The binder covers a largely hydrophobic surface of a sensory transduction regulator from Rhodospirillales. This surface is formed by the target's N-terminal helix, a helical stretch near its C-terminus and an adjacent strand, with charged and polar residues among the nonpolar ones.

Target sequence: MSQALETVAKLVHEVERGLPIAPGTLRMDDDGGVTVNRESVSSRHHFFLDGLMFHVSLMPRQDHTVFQIWAEVGYLPYSIESPQKRARLMTVLRATNGLDRAKFIVDEKQKILVLGQVEVEGAMTLADLMYETVQFLQEARPYLRALGECL

The starting design is a 68-residue minibinder that lays four strands and a helix against this surface.

Starting sequence: MEKYLIFKIKYKDIDYIFKFGPDGSFVSLKTSDGFEFSSSDREFFLSLFAEFLRKAENGEIDIEELEE

Co-folded model of the target and the binder:
Amino acid sequence: MSQALETVAKLVHEVERGLPIAPGTLRMDDDGGVTVNRESVSSRHHFFLDGLMFHVSLMPRQDHTVFQIWAEVGYLPYSIESPQKRARLMTVLRATNGLDRAKFIVDEKQKILVLGQVEVEGAMTLADLMYETVQFLQEARPYLRALGECL
Amino acid sequence: MEKYLIFKIKYKDIDYIFKFGPDGSFVSLKTSDGFEFSSSDREFFLSLFAEFLRKAENGEIDIEELEE
């Protein structure tokens, strides 16, 4: 292990106690069994990519973990505000209907959201969470860029 | 010019390139497909690196040090 790696490893070990195998995602029963705590919100993280704030959540269920990622992309103008801008945005949004990992929706306040959700048996490692995050972003990126150009 | 500590980790066909400052503080994570994640959630990215470090200590993956 290089000195560079040892420097980083030292800091990483000091921070590691807060690892989000979600406090409350898994718990040990009195008899040694492991259960998923459905009532607890496990962990939430955020990062920035291309000027957007992405939220990542791990949500425990009875025998699996739900990974969720989402971002607010922008607002869809009402037709009265800008019919041409709305039409361009809607063209991009309709093109997303066949995507596997990413789902683009428009809420009741005309906010454009992008969402991804994956269910994994048992606990999800951070490496697997990051893998799923990258797979989601790979699929969503062309559409996020196309929407950004129209917004 | 600051000397960054740069490590490359391959996991499930994705290259993860971690960049740390000379003091070991997290700066960024890049992936081979061009995503760059900033340090807005340092603890998450440090915890992720810790997980990769444990995998490397177990011989499951390699961590490659890169020149800046």

All structures and outcomes here come from computational prediction rather than measurement, so real binding may differ. Every edit is made in the binder, and each mutant is built from and compared with the current lead, the best design up to that point.

## Mutant 1: Y11F

Y11F is predicted to improve binding, and the mutant becomes the current lead. This first-strand ring keeps its contact with target A127 but loses the hydroxyl that hydrogen-bonds to target D128. The bond appears dispensable, perhaps because it does not repay the cost of removing water from the hydroxyl.

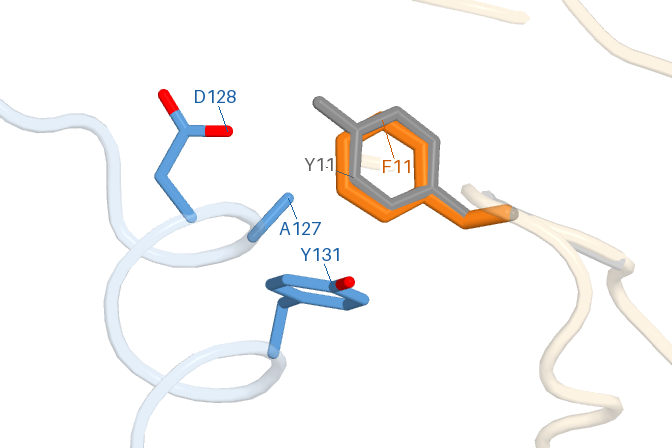
Y11F is shown with the old side chain in gray, the new one in orange and target A127, D128 and Y131 in blue. Here and below, any dashes link polar atoms that lie close in one sampled model; the text goes by what most predictions agree on, which may be fewer bonds.

## Mutant 2: F44L, F52S

Together, F44L and F52S are predicted to impair binding severely. In the binder's helix, F44 reaches target I21, H45, L126, L129 and M130, whereas leucine retains only H45. Serine at 52 gives up the contact with target A127. Lost hydrophobic packing is a likely cause, though neither edit can be singled out.

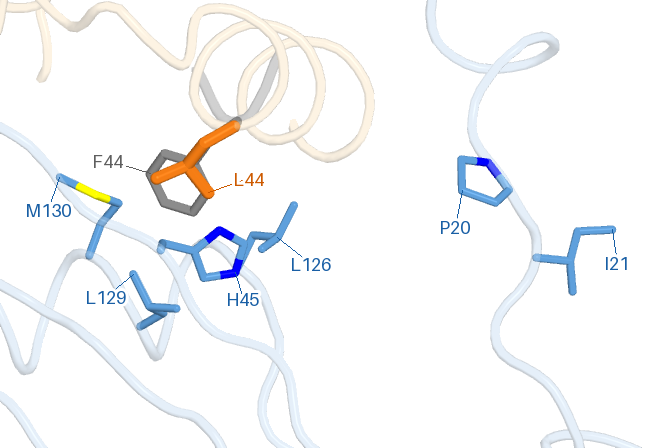
F44L is shown with target I21, H45, L126, L129 and M130.

## Mutant 3: F11E, R42F

The pair F11E and R42F is predicted to impair binding strongly. Glutamate only grazes target A127, where the ring sat, and its charge may be repelled by target D128. Binder position 42 has no lasting target contact before or after, which points toward F11E without isolating it.

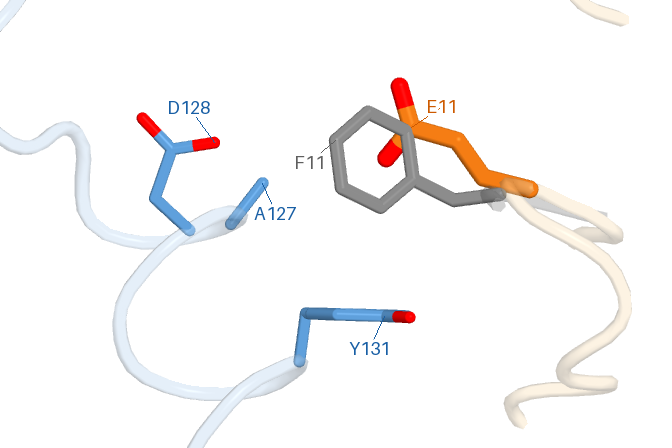
F11E is shown with target A127, D128 and Y131.

## Mutant 4: F35M, F44A

Combining F35M with F44A is predicted to impair binding greatly. On the fourth strand, methionine preserves the contacts of F35 with target L49, V134, L137 and R141 but loses Q138. Alanine at 44 merely brushes target L126, probably leaving a gap where the ring was buried.

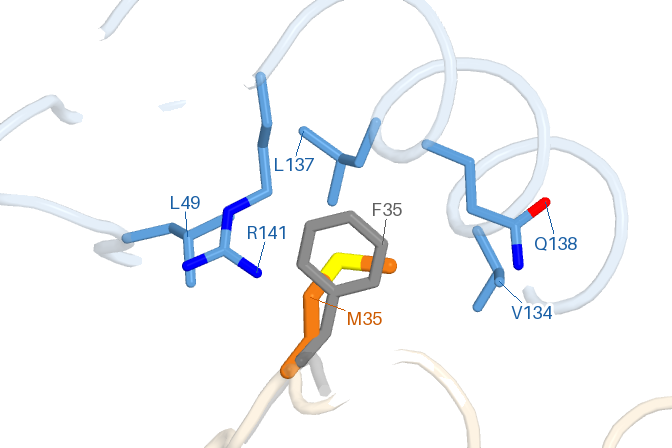
F35M is shown with target L49, V134, L137, Q138 and R141.

## Mutant 5: F7Y, F20Y, S40T

The set F7Y, F20Y and S40T is predicted to impair binding. The binder shifts: its strand residue 7 leaves target A4, L5 and V8 for T7, and its residue 20 loses target V8. The added hydroxyls may suit this nonpolar helix face poorly, and a new hydrogen bond from binder T40 to target H46 does not compensate.

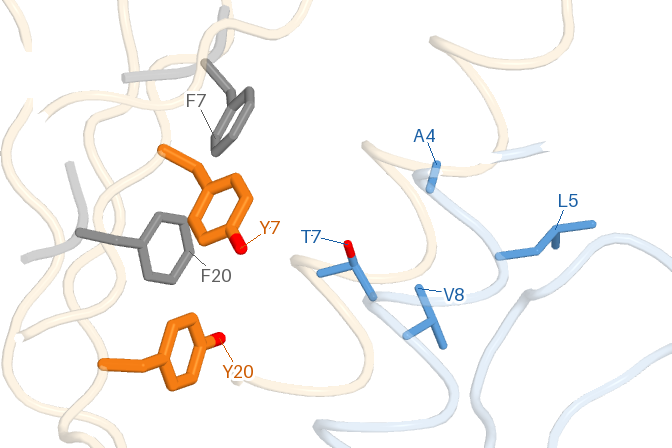
F7Y and F20Y are shown with target A4, L5, T7 and V8.

## Mutant 6: L46M, S47L, E51S

The helix edits L46M, S47L and E51S are predicted to improve binding, and all are carried forward. Methionine extends the contact with target V15 to L11 and V12. Leucine rests against target E16 and L19, where serine made only glancing contacts. Binder S51 loses target T125 but keeps L126 and a hydrogen bond to the A127 backbone. Fuller coverage of the target's N-terminal helix plausibly explains the joint gain.

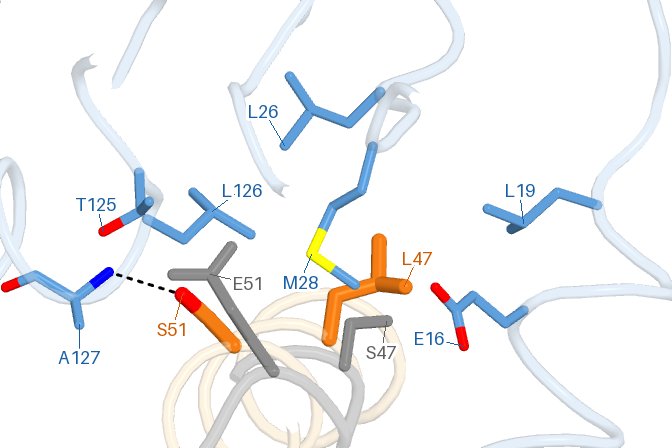
E51S and S47L are shown with target E16, L19, T125, L126 and A127.

## Mutant 7: I14F, D41N, E43W

I14F, D41N and E43W together are predicted to impair binding sharply. The second-strand phenylalanine adds target Q135 and Q138 to Y131 and V134, but binder D33 loses its hydrogen bond to target Q138. Binder residue 41 no longer bonds to target H45, and residue 43 largely withdraws from target V15 and L19. The bulkier side chains may disturb the surrounding fit.

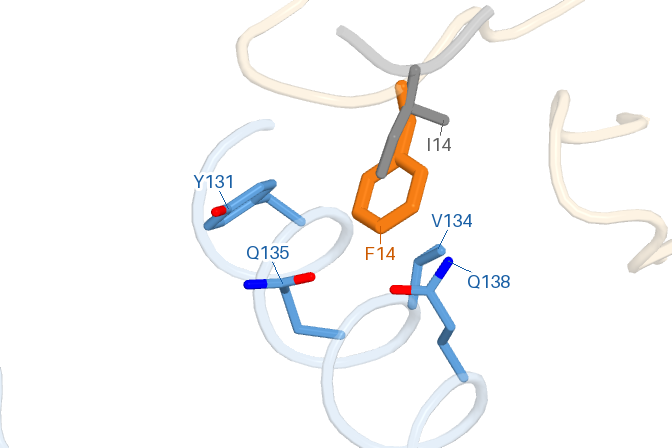
I14F is shown with target Y131, V134, Q135 and Q138.

## Mutant 8: P22S, K55Q

With P22S and K55Q, predicted binding is essentially unchanged, and the current lead stays. Binder loop position 22 only skims target T7 in either form. Glutamine loosens the contact of binder K55 with target T125 and A127, suggesting that this contact contributes little.

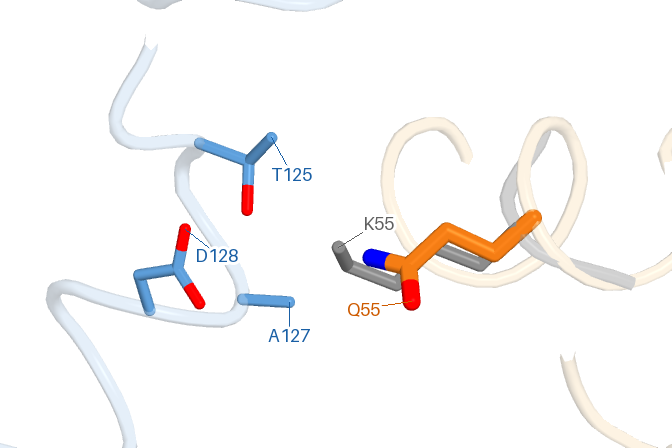
K55Q is shown with target T125, A127 and D128.

## Mutant 9: K12D, S51Y, K55M

The combination of K12D, S51Y and K55M is predicted to impair binding severely. The mutant cannot be placed reliably on the target, so its contacts are unknown. In the current lead, binder K12 forms a salt bridge with target D128, and binder S51 and K55 lie against target A127. Charge reversal at 12 and crowding at 51 are both possible causes.

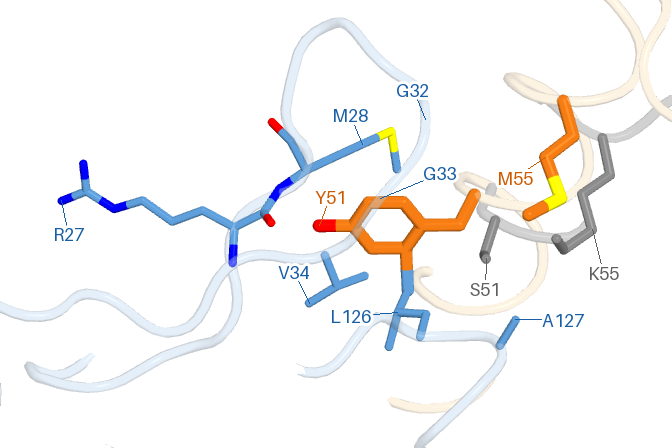
S51Y and K55M are shown with target R27, M28, L126 and A127.

## Mutant 10: D41Y, E57H, E65W

Introducing D41Y, E57H and E65W is predicted to impair binding greatly, and no dependable arrangement of the complex emerges. Beforehand, binder D41 and E65 hydrogen-bond to target H45 and S2, respectively, while binder E57 hardly reaches target H13. Large aromatic rings may fit the polar loop sites poorly.

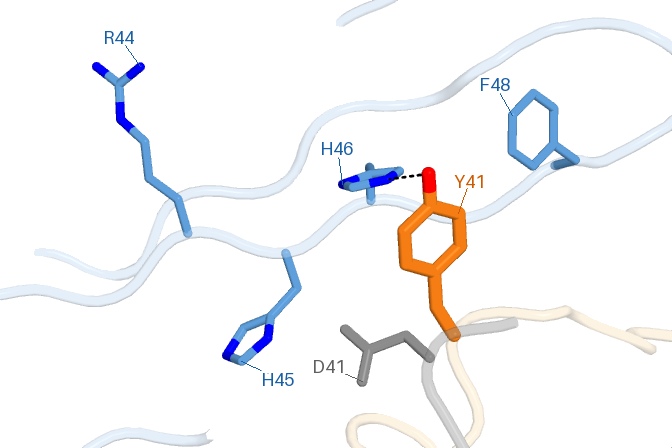
D41Y is shown with target R44, H45, H46 and F48.

## Mutant 11: E68D

E68D is predicted to leave binding about the same and is not retained. The binder's last residue keeps its charge and makes no persistent target contact at either length.

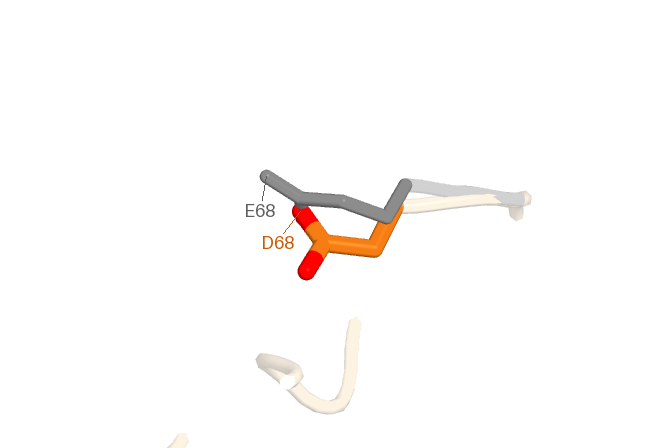
E68D is shown with no target residue near enough to draw.

## Mutant 12: L47K, L48I, E57A

Little change in binding is predicted for L47K, L48I and E57A, and the current lead stands. Lysine keeps target L19 and trades E16 for L126, while isoleucine keeps target M130 and releases L126. Alanine removes only a marginal contact with target H13. These exchanges along the binder's helix may roughly cancel.

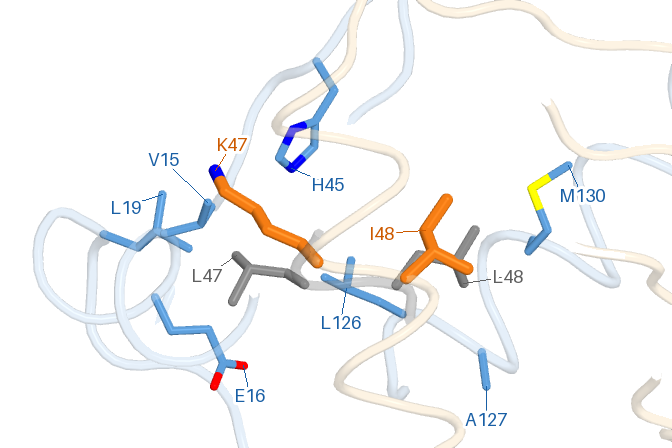
L47K and L48I are shown with target E16, L19, L126 and M130.

## Mutant 13: D33H, F35K, M46F

D33H, F35K and M46F are jointly predicted to impair binding severely, leaving the binder's position uncertain. Lysine puts a charge where binder F35 lay among target L49, V134 and L137, next to the positive R141. That mismatch is a plausible cause, but replacing binder D33, which bonds to target Q138, or adding a ring against target L11, V12 and V15 may contribute.

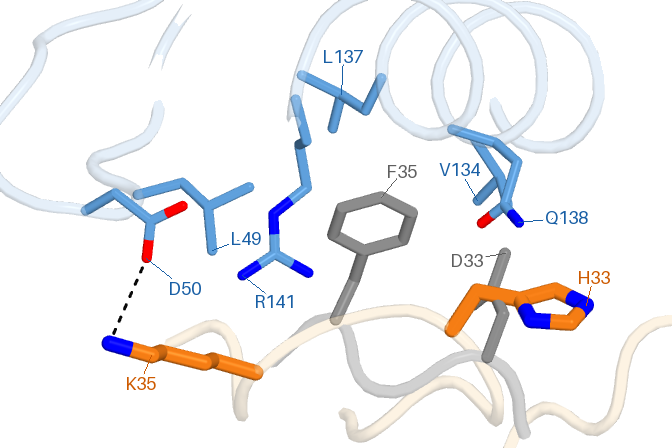
F35K and D33H are shown with target L49, V134, L137, Q138 and R141.

## Mutant 14: F37V, D41L

F37V with D41L is predicted to impair binding strongly, and the modelled complex is too uncertain to supply new contacts. Valine is probably too short to replace binder F37 against target F47, M130 and L137. Leucine also cannot reproduce the hydrogen bond from binder D41 to target H45.

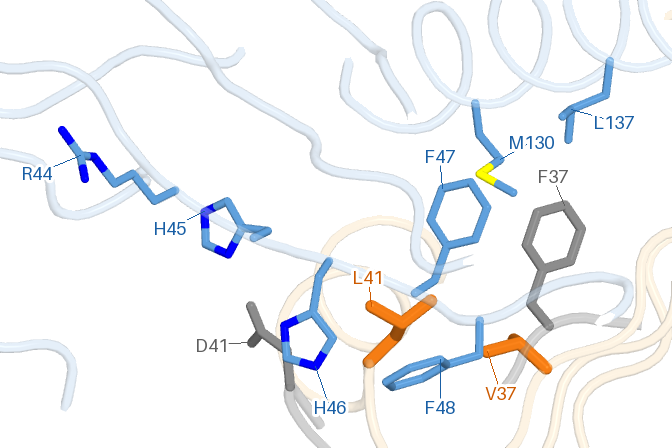
D41L and F37V are laid onto the earlier design's pose, with target H45, F47, M130 and L137.

## Mutant 15: D41N, L48V

D41N and L48V are predicted to improve binding, and both enter the current lead. Asparagine moves the loop's hydrogen bond from target H45 to the backbone of H46. Valine keeps target M130 and releases L126. Elsewhere, binder F44 gains target L129, while binder D33 loses its bonds to target Q138 and R141. The helix may settle more favorably, but the contacts do not clearly explain the gain.

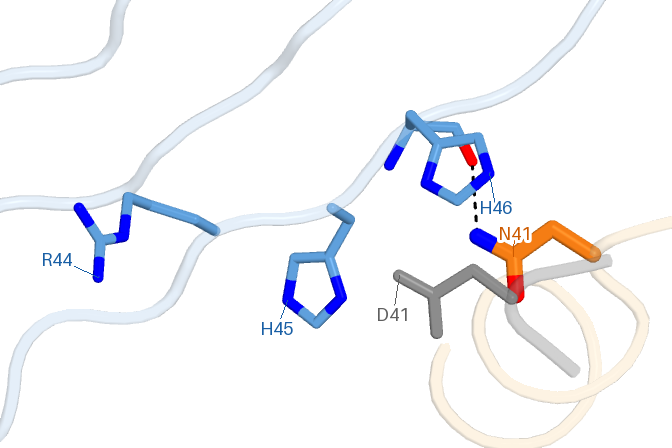
D41N is shown with target R44, H45 and H46.

## Mutant 16: F44L, M46I

Predicted binding holds roughly steady with F44L and M46I, and neither is kept. Leucine retains target H45 and F47 but loses V56, L129 and M130, while isoleucine retains target V12 and V15 but loses L11. Leucine thus seems adequate at 44 here, suggesting that the loss in mutant 2 involves F52S or the different surrounding sequence.

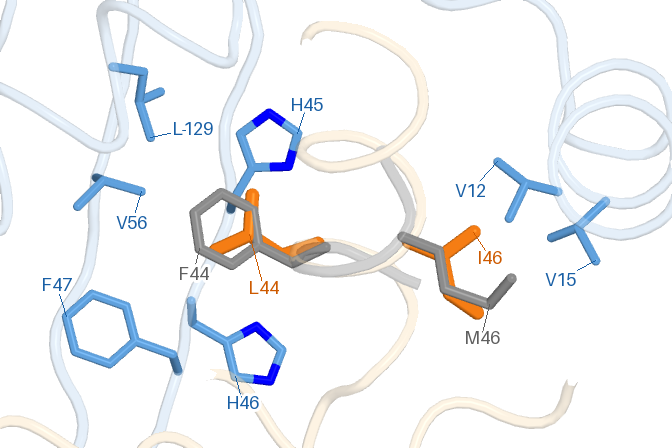
F44L and M46I are shown with target V12, V15, H45, F47, V56 and L129.

## Mutant 17: F37M, F44K

Pairing F37M with F44K is predicted to impair binding greatly. Methionine holds target F47 and M130 but loses L49 and L137, and lysine retains only target H45. Since leucine is tolerated at 44 despite reduced contact, the likelier causes are the new charge in a nonpolar site, the thinner packing at 37, or both.

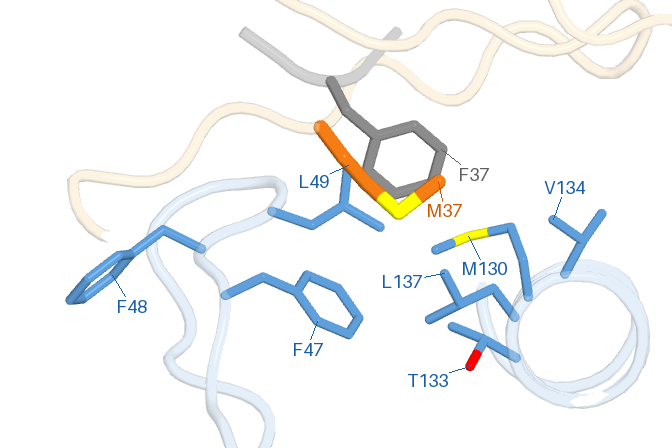
F37M is shown with target F47, L49, M130 and L137.

## Mutant 18: S25E, S39K, F44L

S25E, S39K and F44L have no clear effect on predicted binding and are not adopted. In the binder's loops, glutamate firms up a faint contact with target L11, and lysine gives up a faint one with target F48. Leucine again keeps target H45 and F47, supporting the view that 44 accepts a somewhat smaller hydrophobic residue.

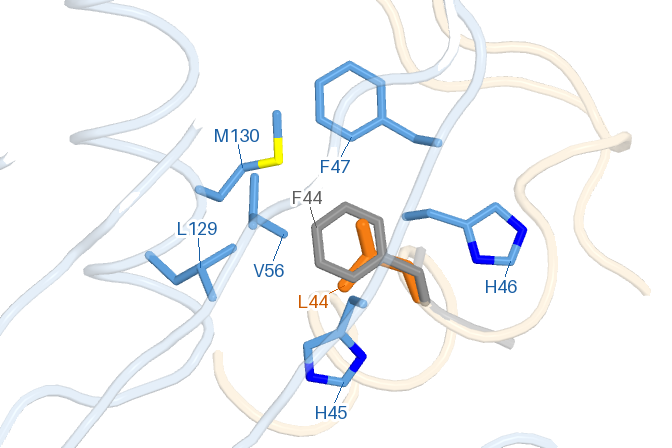
F44L is shown with target H45, F47, V56, L129 and M130.

## The final design and the target's preferences

The best design overall is mutant 15, which carries Y11F, D41N, L46M, S47L, L48V and E51S. It is predicted to bind far better than the starting design, and its interface is modelled with confidence.

Final sequence: MEKYLIFKIKFKDIDYIFKFGPDGSFVSLKTSDGFEFSSSNREFFMLVFASFLRKAENGEIDIEELEE

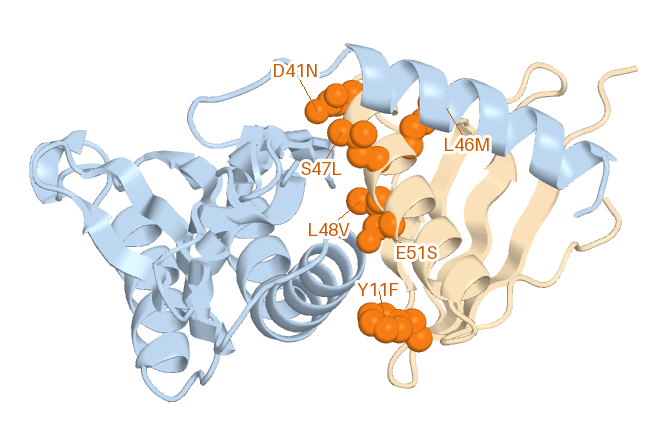
The final complex is shown with the target in pale blue, the binder in pale orange and side chains that differ from the start as orange spheres.

The predictions favor a broad hydrophobic face. Binder F35, F37 and F44 cover the patch around target F47, L49, M130, V134 and L137, with leucine an acceptable substitute at 44 in the final design. Binder F7, F20, M46, L47 and F49 line the target's N-terminal helix, while binder F11 and F52 cover target A127. Phenylalanine over tyrosine at 11 is the only gain traced to a single edit, so the other preferences are inferred from combinations.

Around this face, the predictions favor a small serine at 51 and an asparagine at 41, both hydrogen-bonded to the target backbone, along with a compact valine at 48. The favored design also keeps salt bridges from binder K12 and R54 to target D128 and E16, respectively. The predictions disfavor combinations that put lysine at binder position 35 or 44, acidic residues at 11 or 12, or tyrosine at 7 and 20. The same holds for those that remove the ring at 35, 37 or 52, shrink 44 to alanine, or place bulky nonpolar or aromatic side chains at 41 or 51.